How can one small protein complement a surface that mixes greasy side chains with charges of both signs? That is the problem posed by this site, formed from strands, loops and helix, on the molecular chaperone DnaJ from an unclassified Thalassotalea. The binder is a nanobody. Every structure and binding outcome here is computed, not measured.

Target sequence: MKKLIPIPLLFSCVIPICFANNSIGFDSVADALSSLKEKQGTSFRTYSGWTVVNYTEDNYFVLWSFTPKSHAAHPSAIKRVLIENGNRFFINSSTLCQAEQQACEQLKTQIRNSNNDIYKVMDGDLSG

Starting nanobody: EVQLVESGGGLVQAGGSLRLSCVASGINDIIPYMAWYRQPPGNERDWVATISLLRTRYADSVKGRFTVSRDNAKNTLYLQMNSLEPEDTATYYCWDPLTNIWGQGTLVTVSS

Modelled complex:
């Protein structure tokens, strides 16, 4: 008796990281960048080929970073939501990486290290 | 392309004051997070001060003597250094922590 279960075909978004990529709110790096170009109140800047887009939303500072073509993990988009209050500084960081898995893992490590450096200068005492 | 350029360094006697500037170029808007670091001769870079949207923070060694401020219209970060001591002798750098861009540095020499 043949099973008529088309479930395997509906599992096309089976990319192991797929359920984490929507944390930036876009399906692709290109879609994110296009949407940001239409958004009012954004600031675009370039450094070392990176495109950075920042804005304030609901009292949070939002920073987007887009890899340059020369980056091994290109194209990638990193969204950082920076939350600051009288007691704490916190970075909510999300990454969509559309490169090879090894390059994406190296990028994620780079961003984690960058976030730790930011925490160091913003909070001053992370050693707890 | 964003670049950071420090200026205002020089030779000053102990007890004196200097004002350092860090100008951001190639940018159309505010840099909300900036830091000052310094590198004494023969030593590693040390954090000096940070300015964010809501706060300023200082290393213990400079609290009460140094003040960081920002002019958003000019995209310029300032470090006002008062009551300078010989141990403040260093190359001073501004740093954008969100982009990991450093300035070229400006030398401050404090003589006794």
């Amino acid at each position: 008796m043949k099973k008529l279960i088309p479930i395997p075909l509906l599992f096309s978004c089976v990319i192991p990281i797929c359920f984490a990529n929507n944390s930036i709110g876009f399906d692709s790096v290109a879609d994110a960048l296009s949407s940001l170009k239409e958004k009012q109140g954004t600031s675009f800047r370039t450094y070392s080929g990176w495109t950075v887009v920042n804005y304030t939303e609901d009292n949070y500072f939002v920073l987007w970073s887009f890899t340059p073509k020369s980056h091994a993990a290109h194209p990638s988009a990193i969204k950082r939501v920076l939350i600051e209050n009288g007691n704490r500084f916190f970075i909510n960081s999300s990454t969509l990486c559309q490169a090879e898995q090894q390059a994406c893992e190296q990028l994620k490590t780079q961003i984690r290290n960058s976030n730790n450096d930011i925490y160091k200068v913003m909070d001053g005492d992370l050693s707890g | 392309e964003v670049q950071l350029v420090e200026s205002g360094g020089g030779l000053v006697q102990a007890g004196g004051s200097l004002r350092l500037s860090c100008v951001a170029s190639g940018i159309n808007d505010i840099i909300p997070y900036m830091a000052w670091y310094r590198q004494p001769p023969g030593n590693e870079r040390d954090w000096v001060a940070t300015i964010s949207l809501l706060r300023t923070r200082y290393a213990d060694s400079v609290k009460g003597r140094f003040t960081v401020s920002r002019d958003n219209a000019k995209n310029t970060l300032y470090l006002q250094m008062n009551s300078l001591e010989p141990e403040d002798t260093a190359t001073y750098y501004c740093w954008d922590p969100l982009t990991n861009i450093w300035g070229q540095g400006t030398l401050v020499t404090v003589s006794s």

Numbering runs sequentially along each chain, without an antibody scheme. Residues belong to the nanobody unless labelled as the target's. Each mutant is built on and compared with the baseline, the best design so far.

## Positions 29 and 99

The first mutant combines p.Asp29Ala in CDR1 with p.Thr99Ile in CDR3. Asp29 hydrogen-bonds to target Ser43, and Thr99 rests against target Tyr47. The modelled interaction gets stronger, and both mutations enter the baseline.

Ala29 only grazes target Ser43, while Ile99 contacts target Tyr47 and Val52 and forms a backbone hydrogen bond to that tyrosine. Extra nonpolar contact may help, though either mutation could contribute.

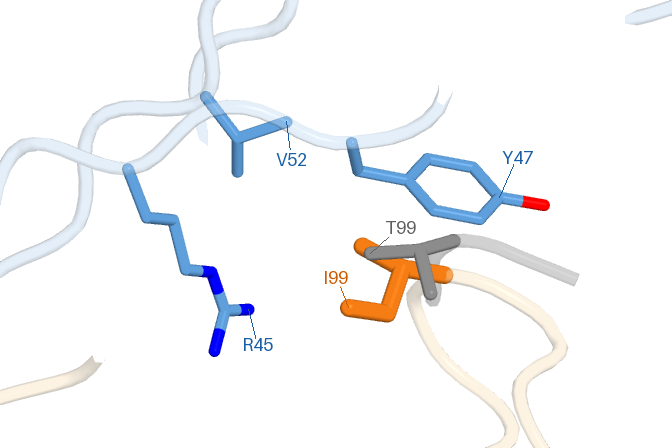
The p.Thr99Ile site, with the old side chain gray, the new one orange, and target Arg45, Tyr47 and Val52 blue. Each close-up shows one of several predicted models, with close polar atoms joined by dashes; the text follows the consensus of the predictions, so the two can differ.

## Positions 31 and 54

Next come p.Ile31Val and p.Leu54Pro. Ile31 brushes target Arg45, while Leu54 in CDR2 meets target Glu84 through packing and a backbone hydrogen bond. This mutant ranks worse.

Val31 stays peripheral, and Pro54 keeps the packing but loses the bond. Proline's rigid backbone may suit this loop poorly, although its effect is not isolated.

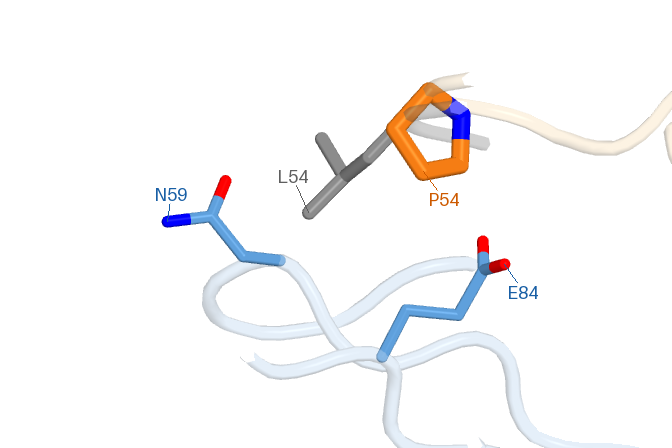
Mutation p.Leu54Pro beside target Asn59 and Glu84.

## Positions 29 and 99 again

Here p.Ala29Asp accompanies p.Ile99Glu. Ala29 lies at the edge of target Ser43, and Ile99 covers target Tyr47 and Val52. Predicted binding is far weaker.

Asp29 regains its hydrogen bond. Glu99 leaves the tyrosine and forms a salt bridge with target Arg45, while Asp96 loses its own bridge to that arginine. The new acid seems to displace an existing partner while sacrificing packing.

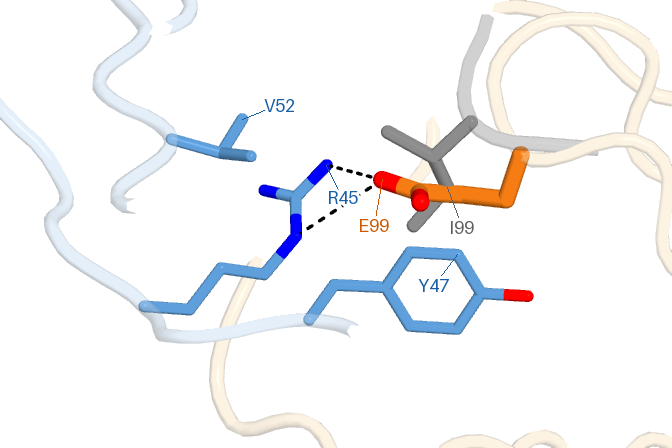
Mutation p.Ile99Glu among target Arg45, Tyr47 and Val52.

## Position 55

In CDR2, p.Arg55Ile replaces an arginine that hydrogen-bonds to the backbone of target Asn87. The mutant comes out behind in the prediction.

Ile55 scarcely reaches target Glu84, Gly86 and Asn87, and nearby Arg57 loses its hold on target Val121 and Met122. A branched, nonpolar residue may fit badly beside this polar loop.

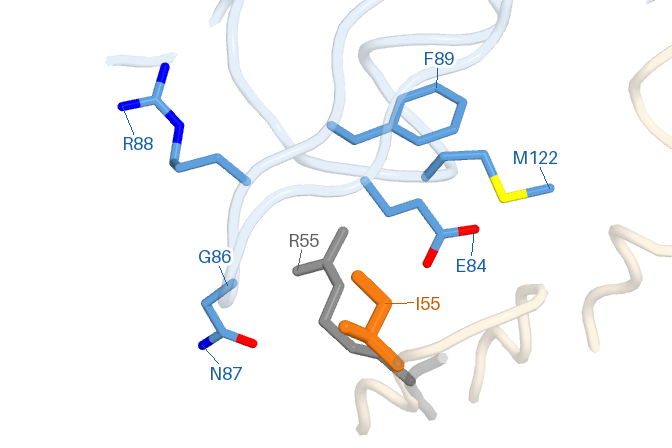
Mutation p.Arg55Ile near target Glu84, Gly86 and Asn87.

## Positions 33 and 100

This mutant pairs p.Tyr33Gln with p.Asn100Ser. Tyr33 in CDR1 nestles among target Phe61, Leu82, Phe89 and Met122, whereas Asn100 in CDR3 skims target Tyr47. It is predicted to bind far worse.

Gln33 retains only the methionine contact, and Ser100 lightly touches target Asp117. Removing an aromatic ring from a hydrophobic cluster is the likelier cause, though the mutations come together.

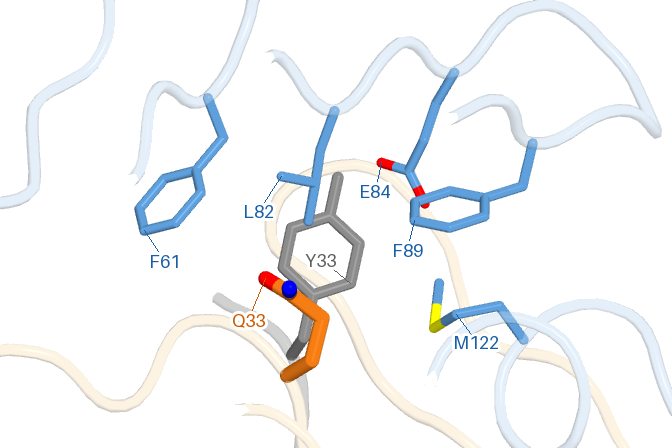
Mutation p.Tyr33Gln with target Phe61, Leu82, Phe89 and Met122.

## Positions 100 and 101

Now p.Asn100Ser joins p.Ile101Arg. Both original residues meet target Tyr47, Asn100 only faintly. The ranking is about the same, so the baseline stays.

Ser100 makes a backbone hydrogen bond to the tyrosine, and Arg101 still lies against it. Both positions appear tolerant, which adds to the suspicion that losing Tyr33 drove the previous result.

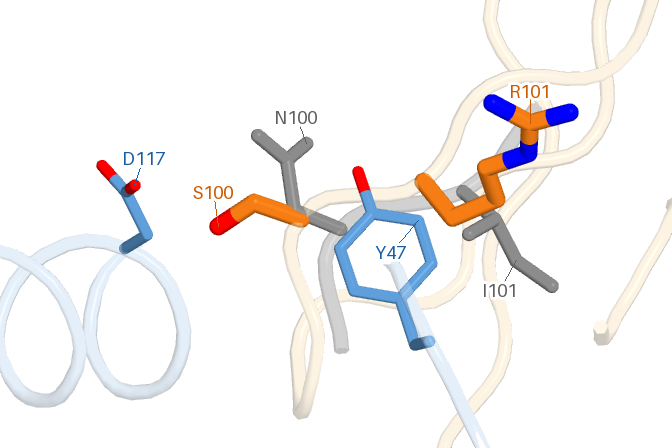
Mutations p.Asn100Ser and p.Ile101Arg near target Tyr47 and Asp117.

## Position 99 alone

On its own, p.Ile99Glu replaces the side chain lying across target Tyr47 and Val52. The modelled interaction gets weaker.

Glu99 again abandons the tyrosine and takes target Arg45 from Asp96, so a new salt bridge need not be a net gain. The larger drop when p.Ala29Asp is included suggests that alanine is preferable there, despite aspartate's hydrogen bond.

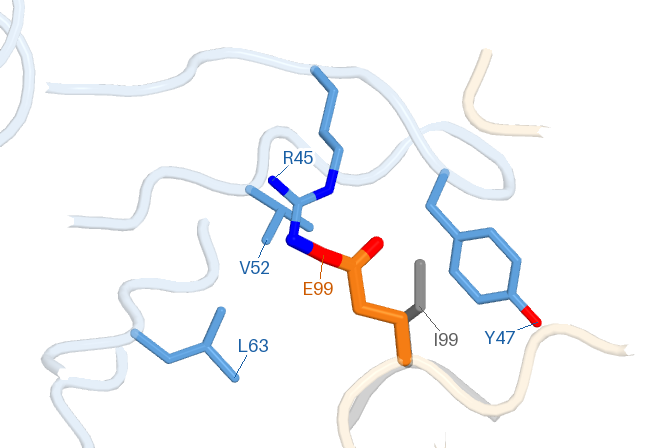
Mutation p.Ile99Glu with target Arg45, Tyr47, Val52 and Leu63.

## Position 97

In CDR3, p.Pro97Met changes a residue that leans on target Val121. Predicted binding is stronger, and Met97 joins the baseline.

Methionine reaches both Ile118 and Val121 on the target helix. Trp47 and Trp95 also gain helix contacts, although Leu98 loses its contact there. A longer, flexible hydrophobic chain probably fills this space better.

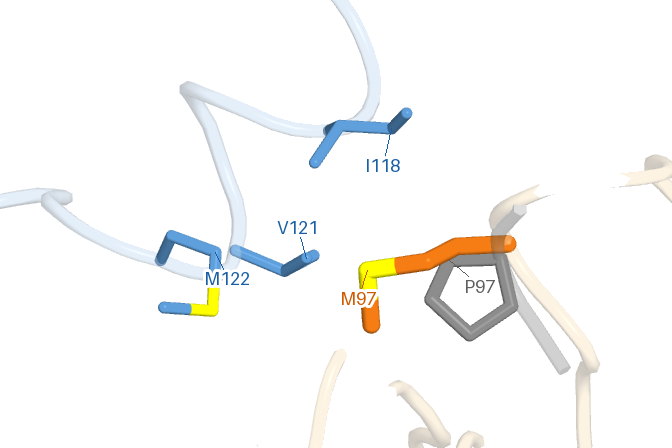
Mutation p.Pro97Met beside target Ile118, Val121 and Met122.

## Positions 53 and 54

Mutations p.Leu53Ile and p.Leu54Arg alter neighbours whose backbones both hydrogen-bond to target Glu84. The prediction hardly moves, and neither is kept.

Ile53 preserves its bond and touches target Phe61. Arg54 remains against the glutamate without its bond, suggesting that this bond is dispensable.

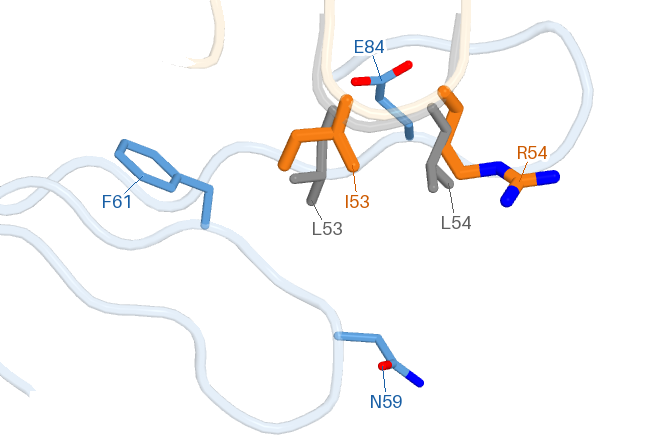
Mutations p.Leu53Ile and p.Leu54Arg with target Asn59, Phe61 and Glu84.

## Positions 54 and 57

Here p.Leu54Pro comes with p.Arg57His. Leu54 engages target Glu84, while Arg57 hydrogen-bonds to the backbone of target Val121 and contacts target Met122 and Asp123. The pair ranks worse.

Pro54 largely withdraws from the glutamate, and His57 loses only the aspartate contact. Both Pro54 mutants fall behind, consistent with an unfavorable backbone constraint, though histidine may contribute here.

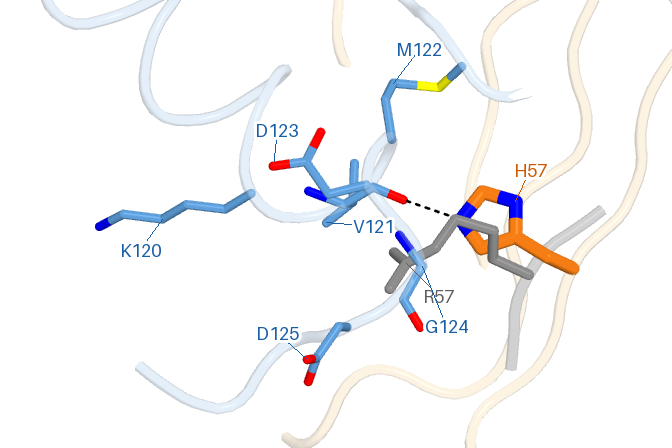
Mutation p.Arg57His near target Val121, Met122 and Asp123.

## Position 54 alone

With p.Leu54Met, an unbranched side chain replaces the leucine against target Glu84. Predicted binding is essentially unchanged, and leucine stays.

Met54 keeps both the packing and the backbone hydrogen bond. Side-chain identity seems to matter little here, proline aside.

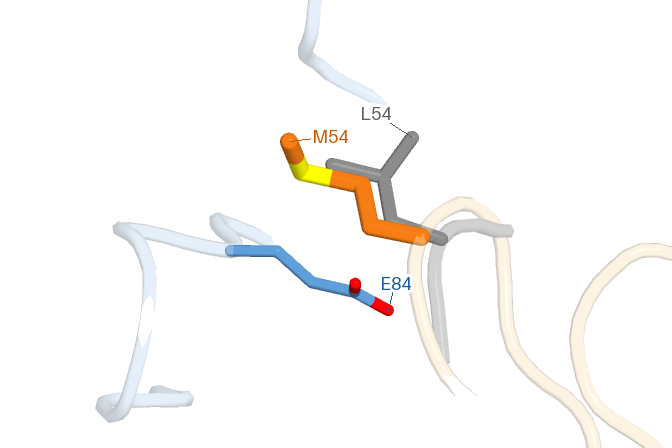
Mutation p.Leu54Met beside target Glu84.

## Positions 52 and 98

This mutant carries p.Ser52Asp and p.Leu98Gly. Ser52 hydrogen-bonds to target Glu84 and touches target Met122. Leu98 sits against target Phe61, Leu63 and Leu82, its backbone bonded to target Arg80. The mutant comes out far behind in the prediction.

Asp52 puts a negative charge beside the glutamate, while Gly98 makes only glancing contacts. Repulsion and lost hydrophobic packing are both plausible causes and cannot be separated.

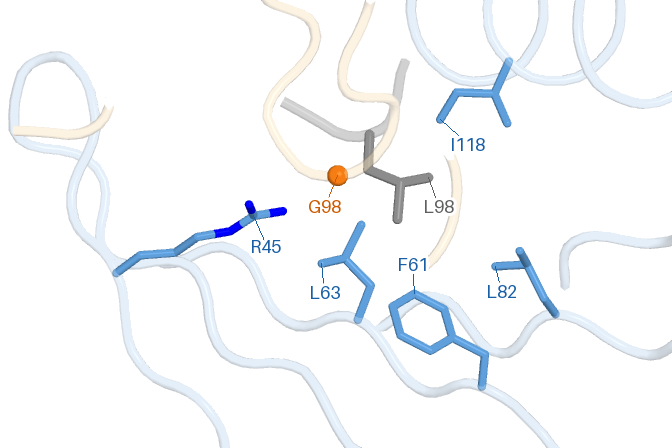
Mutation p.Leu98Gly among target Phe61, Leu63 and Leu82.

## Positions 32 and 101

Mutations p.Pro32Ile and p.Ile101Val change residues resting on target Phe61 and Tyr47, respectively. The mutant ranks about level and is set aside.

Ile32 keeps its contact, Val101 has no stable partner, and Asn28 gains a hydrogen bond to the backbone of target Phe44. Gains and losses may cancel.

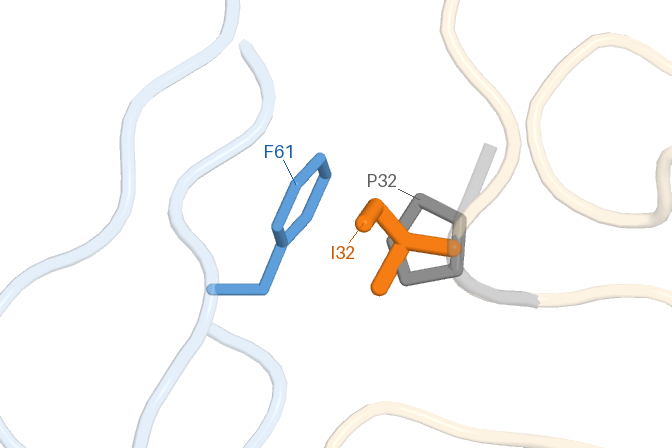
Mutation p.Pro32Ile beside target Phe61.

## Positions 27 and 55

Next, p.Ile27Arg accompanies p.Arg55Asp. Ile27 in CDR1 touches target Arg45. In this baseline, Arg55 forms a salt bridge with target Glu84 and bonds to the backbone of target Asn87. The modelled interaction is about as strong, and the baseline stands.

Arg27 finds no lasting contact, and Asp55 hardly meets the glutamate. The contacts do not explain why this is tolerated when Ile55 is not.

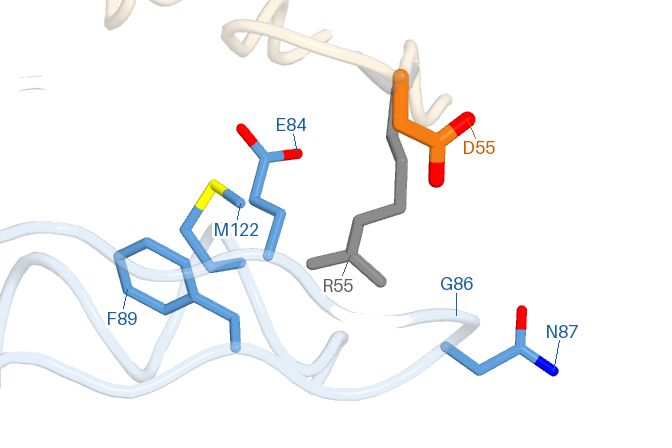
Mutation p.Arg55Asp near target Glu84, Gly86 and Asn87.

## Positions 32 and 101 again

Now p.Pro32Leu and p.Ile101Ala replace the proline on target Phe61 and the isoleucine on target Tyr47. This mutant is predicted to bind better and becomes the baseline.

Both contacts persist. Asn28 bonds to the backbone of target Phe44, Leu53 reaches target Phe61, and Trp95 reaches target Ile118, while Tyr33 and Leu98 shed some contacts. The loops may settle more favorably, but neither mutation can take sole credit.

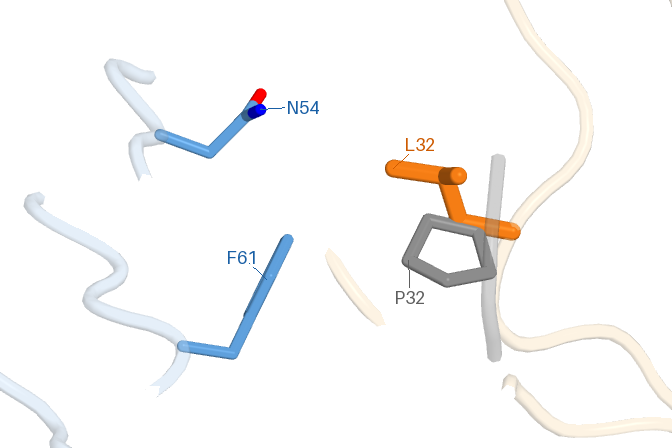
Mutation p.Pro32Leu with target Asn54 and Phe61.

## Positions 57 and 98

This mutant combines p.Arg57Leu and p.Leu98Phe. Arg57 currently contacts target Met122, and Leu98 contacts target Phe61 and Leu63. Predicted binding stays about the same, so neither is adopted.

Leu57 keeps the methionine contact, while Phe98 spreads across target Leu63, Arg80, Leu82, Phe89, Ile91 and Ile118. Touching more residues does not guarantee a better ranking.

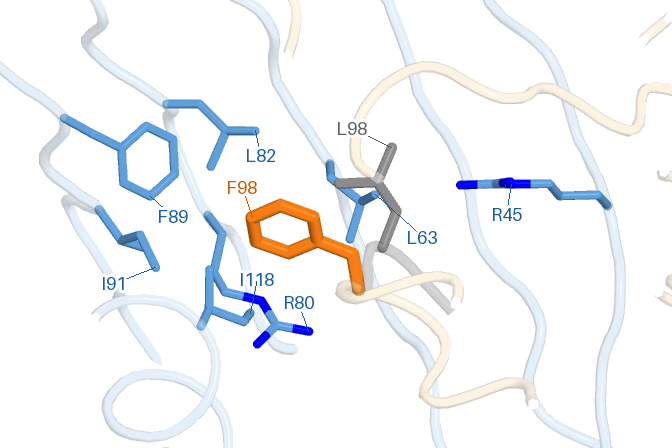
Mutation p.Leu98Phe among target Leu63, Arg80, Leu82, Phe89, Ile91 and Ile118.

## What the predictions favor

The best design carries p.Asp29Ala, p.Pro32Leu, p.Pro97Met, p.Thr99Ile and p.Ile101Ala, and ranks far better than the start, with a confidently predicted interface.

Final nanobody: EVQLVESGGGLVQAGGSLRLSCVASGINAIILYMAWYRQPPGNERDWVATISLLRTRYADSVKGRFTVSRDNAKNTLYLQMNSLEPEDTATYYCWDMLINAWGQGTLVTVSS

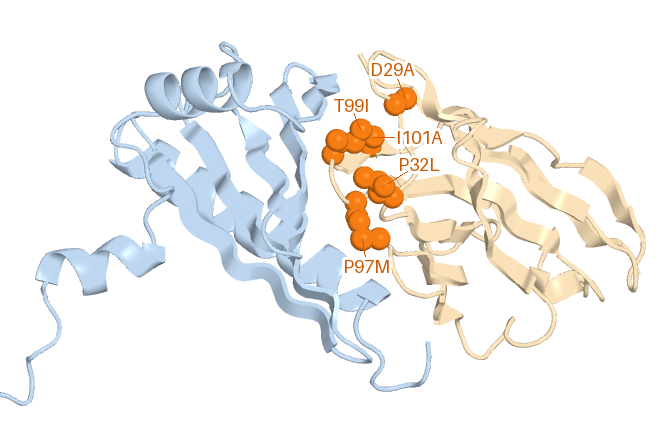
The final complex, with the target pale blue, the nanobody pale orange and the changed side chains as orange spheres.

The predictions favor a hydrophobic CDR3 stretch: Met97 on the target helix at Ile118 and Val121, leucine or phenylalanine at 98 over target Leu63, and Ile99 against target Tyr47 and Val52. In CDR1, they favor aromatic Tyr33 among target Phe61, Leu82 and Met122. Leu32 and Ala101 are supported as a pair. Tyr37, Trp47, Thr50 and Trp95 also surround target Val121, though no mutant tests them.

Around this core, the favored models pair Asp96 with target Arg45 and small, neutral Ser52 with target Glu84. Positions 54, 100 and 101 appear more permissive. The predictions argue against a competing acid at 99 and isoleucine at 55. On the less direct evidence of paired mutations, they also disfavor aspartate at 29 or 52, proline at 54, and stripping hydrophobic bulk from 33 or 98.